User: The target is a Trm112p-like protein from green plants: MRLLTHNMLACNIKGVTKGFPLGIEHTRLETKESELNADFLRHIFPKLDWKAFHEAAQSVGVNNIPDQVEPVMLDDDEFLRKFHHALLEVHLEEGALICPETGRRFPVTKGVPNMLLNEDEV

The starting binder is a nanobody, numbered sequentially along its chain: EVQLVESGGGLVQPGGSLRLSCVGSGRFFILYDMGWYRQAPGQEPEFLARIELEGKTDYADSVKGRFTISRDLAKSTVYLQMDYLKPEDTAVYYCNADNSELGSSAWGQGTQVTVSS

Where do they meet?

Model: The site includes the target's N-terminal M1 and R2, helical L4, T5 and M8, a helical patch of F40, H43, I44 and K47, and nearby L88 and loop residues. The nanobody approaches with all three CDRs and framework L73. Every structure and binding outcome here is computed, and none is measured. Each variant is compared with the template, the best design so far.

User: Is binding gained or reduced with L53->I and E101->N in the nanobody?

Model: Sharply reduced, by prediction. In the template, L53 rests against target F40, while E101 in CDR3 forms a salt bridge with target R2 and hydrogen-bonds to its backbone and to T5. The variant cannot be placed reliably. Losing the charge is a plausible cause, though both positions change.

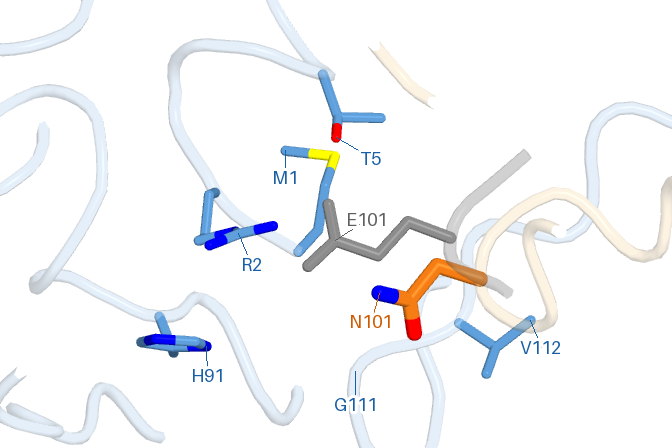
E101->N near target M1, R2 and T5, with the old side chain gray, the new one orange and target residues blue. Each close-up shows one of several predicted models, with close polar atoms joined by dashes; the text goes by what most predictions agree on, which may be fewer bonds.

User: Is the variant with L53->D, E54->Q, S100->V and E101->S worth pursuing?

Model: No, predicted binding is far worse. In CDR2, D53 trades target F40 for a salt bridge with R2, while Q54 loses its own bridge to R2 and gains F40. V100 stays peripheral, and S101 only grazes the target. The new bridge apparently cannot replace what is lost.

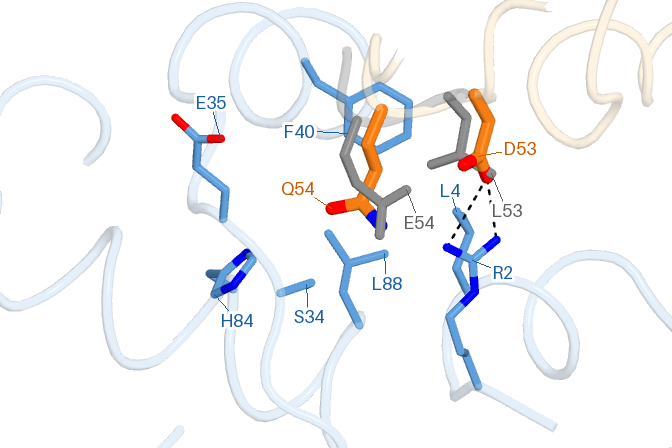
E54->Q and L53->D near target R2, F40 and L88.

User: Give a verdict on L31->W, L53->H, E54->V and E101->S: tighter, looser or the same?

Model: Much looser in the model, with no dependable pose. Both acids that pair with target R2 disappear, and rings replace the leucines against target L4, M8 and F40. Any of these could contribute.

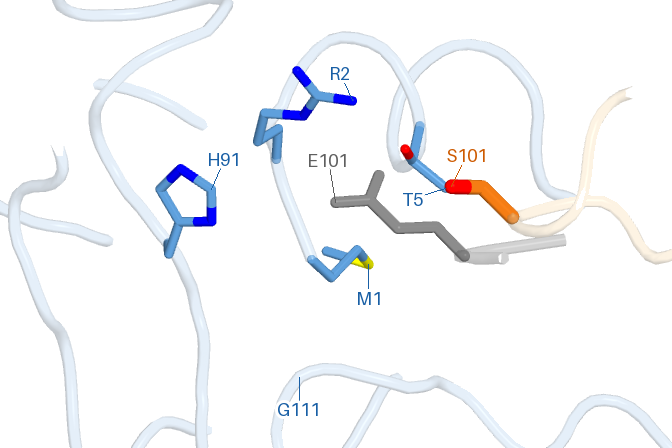
E101->S near target M1, R2 and T5.

User: Do F28->I and L53->G gain or reduce binding?

Model: They reduce predicted binding. I28 in CDR1 only brushes target M8, which the phenylalanine lay against. Glycine, having no side chain, all but loses target F40, although binder E54 picks up that contact. Less hydrophobic burial is the likely cost.

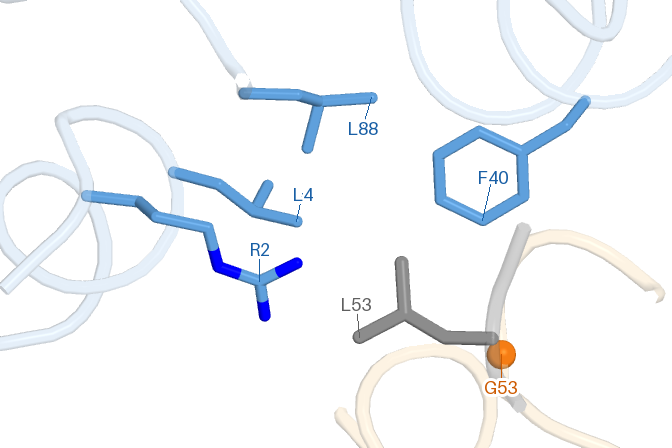
L53->G near target L4, F40 and L88.

User: Are F28->H, I30->V, S100->T and L102->I worth pursuing?

Model: Not for binding, which is predicted to stay about level. H28 still meets target M8. The shorter V30 keeps target I44 but lets go of F40 and H43, and binder E54 loses target L88. Positions 100 and 102 remain marginal. These mild substitutions seem tolerated together.

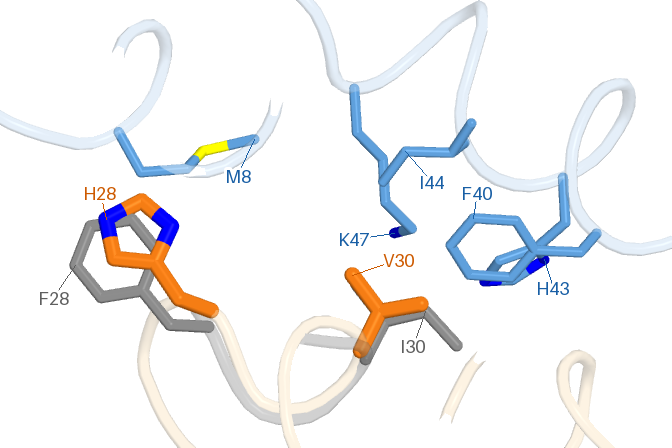
I30->V and F28->H near target M8, F40, H43 and I44.

User: Tighter, looser or the same with F28->E and L31->M?

Model: About the same, as modelled. E28 has no lasting target contact, while flexible, nonpolar M31 takes over leucine's contacts with target L4 and M8. Binder E54 again leaves target L88. The ring at 28 therefore looks dispensable.

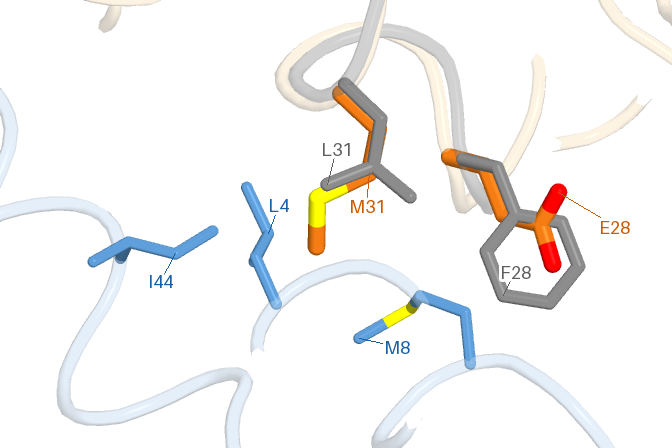
L31->M and F28->E near target L4, M8 and I44.

User: Is binding gained or reduced with G55->D and E101->Y?

Model: Greatly reduced in the prediction, which finds no trustworthy arrangement. G55 only skims target N37 in the template. Tyrosine at 101 is bulky and cannot form the salt bridge with target R2, making it the likelier cause, though D55 may contribute.

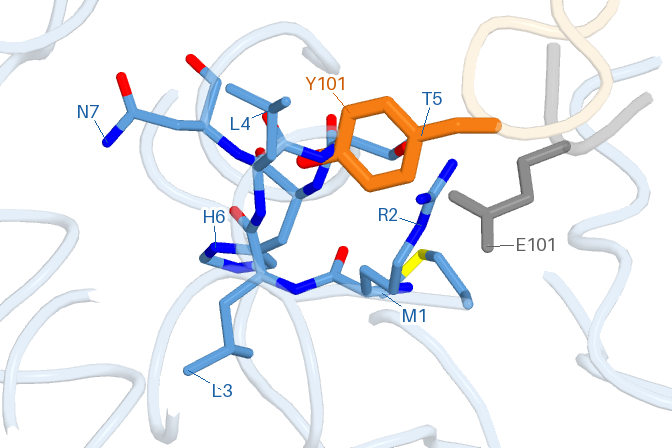
E101->Y laid onto the template's pose, near target M1, R2 and T5.

User: Is the variant with I30->V and L31->V worth pursuing?

Model: Yes, it is predicted to bind better and becomes the template. V30 keeps target F40 and H43 and exchanges I44 for K47. V31 retains target L4 and M8, and binder L102 now reaches target L9. Smaller nonpolar side chains may let CDR1 settle more comfortably, but neither mutation can be credited separately.

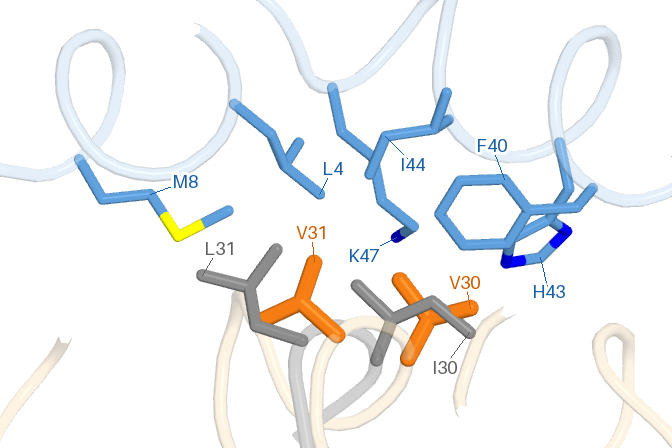
I30->V and L31->V near target L4, M8, F40, H43 and K47.

User: What is the verdict on F28->L, V31->L, E54->Q and E101->D?

Model: Tighter by prediction, so all four carry forward into the template. E54, which by now only hydrogen-bonds to target N37 through backbone, becomes a glutamine that also bonds to target S34, H84 and the E35 backbone and lies against F40 and L88. An amide can both donate and accept hydrogen bonds, which probably suits this spot.

The shorter D101 preserves the salt bridge and hydrogen bonds to target R2 and T5. L31 adds target T5, and L28 loosens from M8, whose backbone now bonds to binder R27. Binder V30 shifts from target H43 to I44, and L102 leaves target L9. Q54 shows the richest gain, though its effect is not isolated.

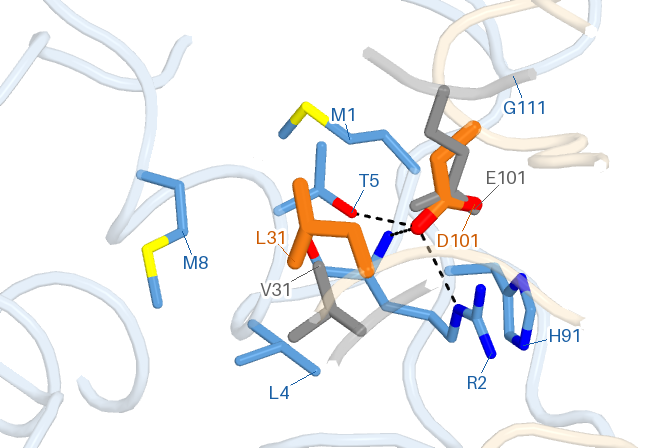
E101->D and V31->L near target R2, L4, T5 and M8.

User: Is binding gained or reduced with M34->V and L53->I?

Model: Neither; the prediction hardly moves. Binder position 34 has no persistent target contact either way, and isoleucine covers target F40 as leucine does. Binder L28 gains target M8 while L31 loses T5. The template stays.

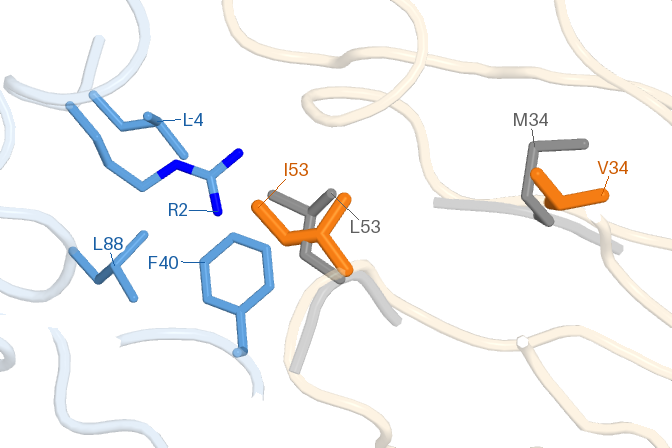
L53->I and M34->V, with target L4, F40 and L88.

User: Are L28->F, L31->Y, N99->S and D101->R worth pursuing?

Model: No, computed binding is far worse and the pose is unresolved. F28 restores a starting residue, and N99 only grazes target R2. More suspect are a large ring at 31 and a positive charge at 101, where aspartate pairs with the positive R2.

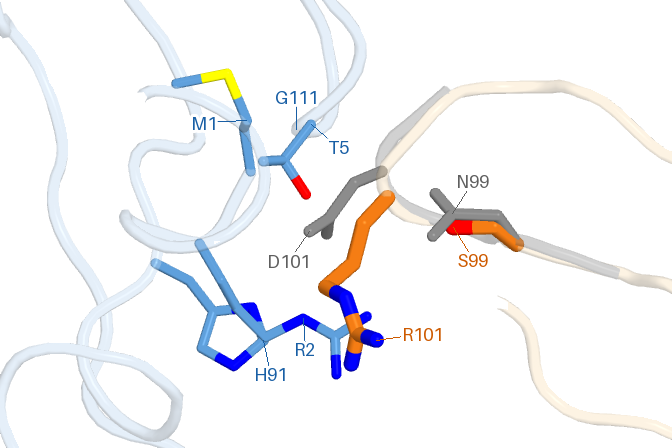
D101->R and N99->S laid onto the template's pose, near target M1, R2 and T5.

User: And V30->R with G103->I: tighter, looser or the same?

Model: Far looser, the model says. R30 keeps target I44 and adds H43 and K47, but brings its positive charge close to that lysine. I103 presses against target V112, which glycine only skims. Binder L28 and L102 gain contacts too, so charge repulsion or a constrained CDR3 may outweigh the extra contact.

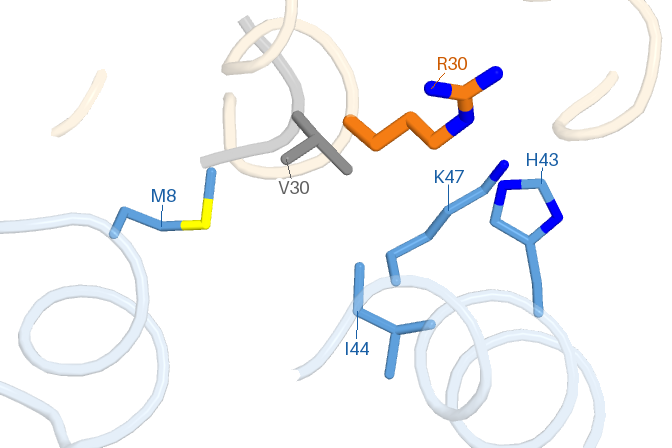
V30->R near target H43, I44 and K47.

User: Is binding gained or reduced with R27->K, L28->R, L31->E and L102->T?

Model: Reduced, as predicted. K27 loses arginine's hydrogen bond to the target M8 backbone, although R28 leans on M8. E31 sets a charge against nonpolar target L4 and M8, probably at a cost in shed water. Both E31 and T102 slacken contact with target T5.

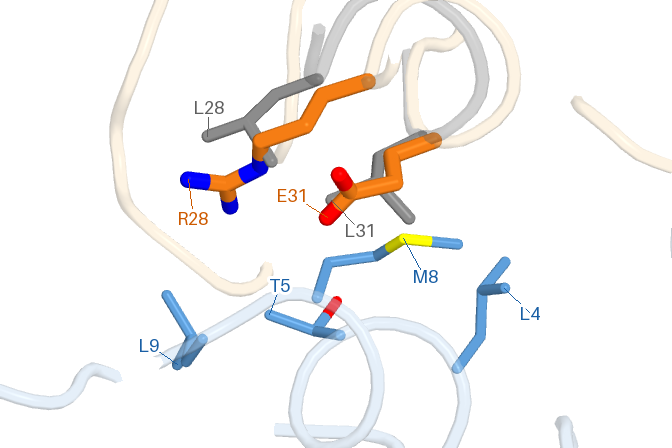
L31->E and L28->R near target L4, T5 and M8.

User: Is D101->N with G103->S worth pursuing?

Model: No, expected binding is much worse. Asparagine is nearly aspartate's shape, yet it loses the whole network with target M1, R2 and T5 and only brushes G111, V112 and P113. S103 grazes target V112 just as glycine does. That points to the missing charge, though serine could also alter the loop.

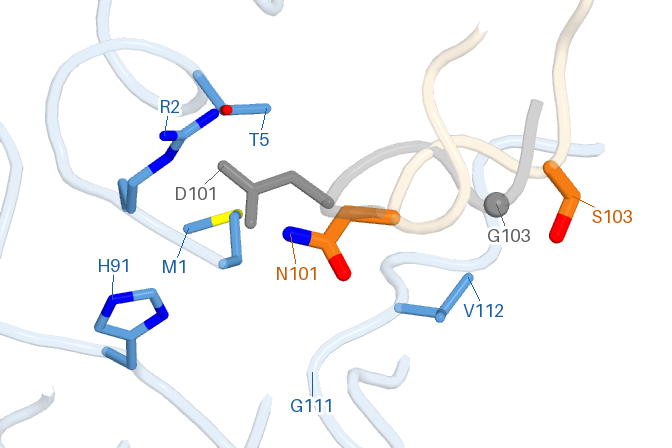
D101->N and G103->S near target R2, T5, G111 and V112.

User: Give a verdict on L53->I, Q54->L, S100->F and D101->A.

Model: Much looser in the prediction. I53 holds target F40. L54 keeps target F40, L88 and the backbone bond with N37, but cannot hydrogen-bond to S34, E35 or H84. F100 finds no stable partner, and A101 abandons target R2 and T5. Nonpolar groups seem poor substitutes for these polar networks.

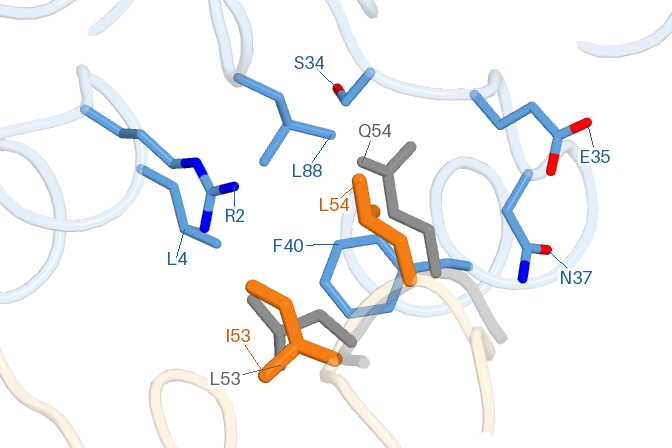
Q54->L and L53->I near target S34, E35, F40 and L88.

User: Do L53->I, S100->A, L102->K and G103->D gain or reduce binding?

Model: They reduce predicted binding heavily. I53 again keeps target F40, and A100 stays marginal. K102 loses leucine's close fit to target T5, while D103 puts a charge against nonpolar target V112. Since I53 is tolerated elsewhere, the CDR3 mutations are likelier causes, though the contacts don't explain so large a drop.

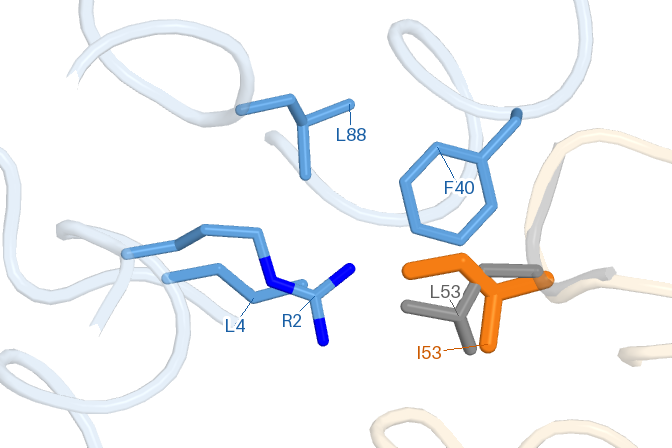
L53->I near target L4, F40 and L88.

User: Is the variant with L28->R, V30->F, L31->Q and L102->R worth pursuing?

Model: No, it is modelled as binding far worse. R28 meets target M8, and F30 spreads from I44 to M8 and K47, while binder R27 loses its bond to the M8 backbone. Polar Q31 stays against target L4 and M8 but loses T5, and R102 merely skims the surface. Crowding and buried polarity in CDR1 may both contribute.

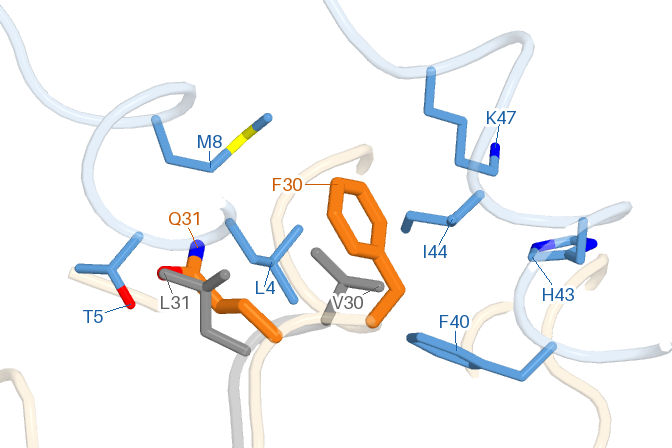
V30->F and L31->Q near target L4, M8, I44 and K47.

User: Tighter, looser or the same with L31->Y, N99->T, S100->M and L102->M?

Model: Much looser, by prediction. Y31 keeps target L4 and M8 but swaps T5 for I44. T99 and M100 contribute little contact, and M102 adds target L9. Binder R27 loses its hydrogen bond, and D101 sits less snugly against target R2. The larger ring may be displacing its neighbours.

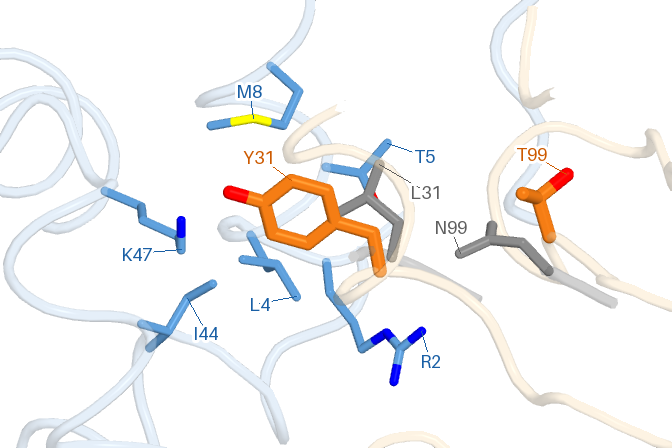
L31->Y and N99->T near target R2, L4, M8 and I44.

User: Which design comes out best?

Model: The one carrying F28->L, I30->V, E54->Q and E101->D, with position 31 back at leucine. It has a confidently modelled interface and better predicted binding than the start: EVQLVESGGGLVQPGGSLRLSCVGSGRLFVLYDMGWYRQAPGQEPEFLARIELQGKTDYADSVKGRFTISRDLAKSTVYLQMDYLKPEDTAVYYCNADNSDLGSSAWGQGTQVTVSS

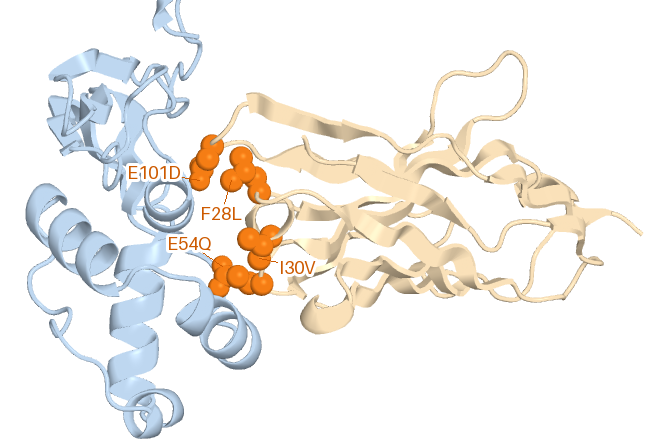
The final complex, with the target pale blue, the binder pale orange and side chains that differ from the start as orange spheres.

User: What does this target want from a binder?

Model: The predictions most consistently favor an acid at binder 101, aspartate or glutamate, engaging target R2 and T5. Every variant without one fares far worse. They also favor glutamine at 54 for hydrogen bonds to target S34, E35 and H84.

Around these, they favor moderately sized nonpolar side chains: valine at 30 against target I44, leucine, valine or methionine at 31 against L4 and M8, leucine or isoleucine at 53 against F40, and leucine at 102 beside T5. The best design also keeps R27 bonded to the target M8 backbone and L73 against F40 and H43, while position 28 accepts varied residues.

They disfavor large rings at 30 or 31, polar residues at 31, positive charge near target R2 or K47, and replacing binder G103. Because mutations always come in groups here, each of these preferences is an inference.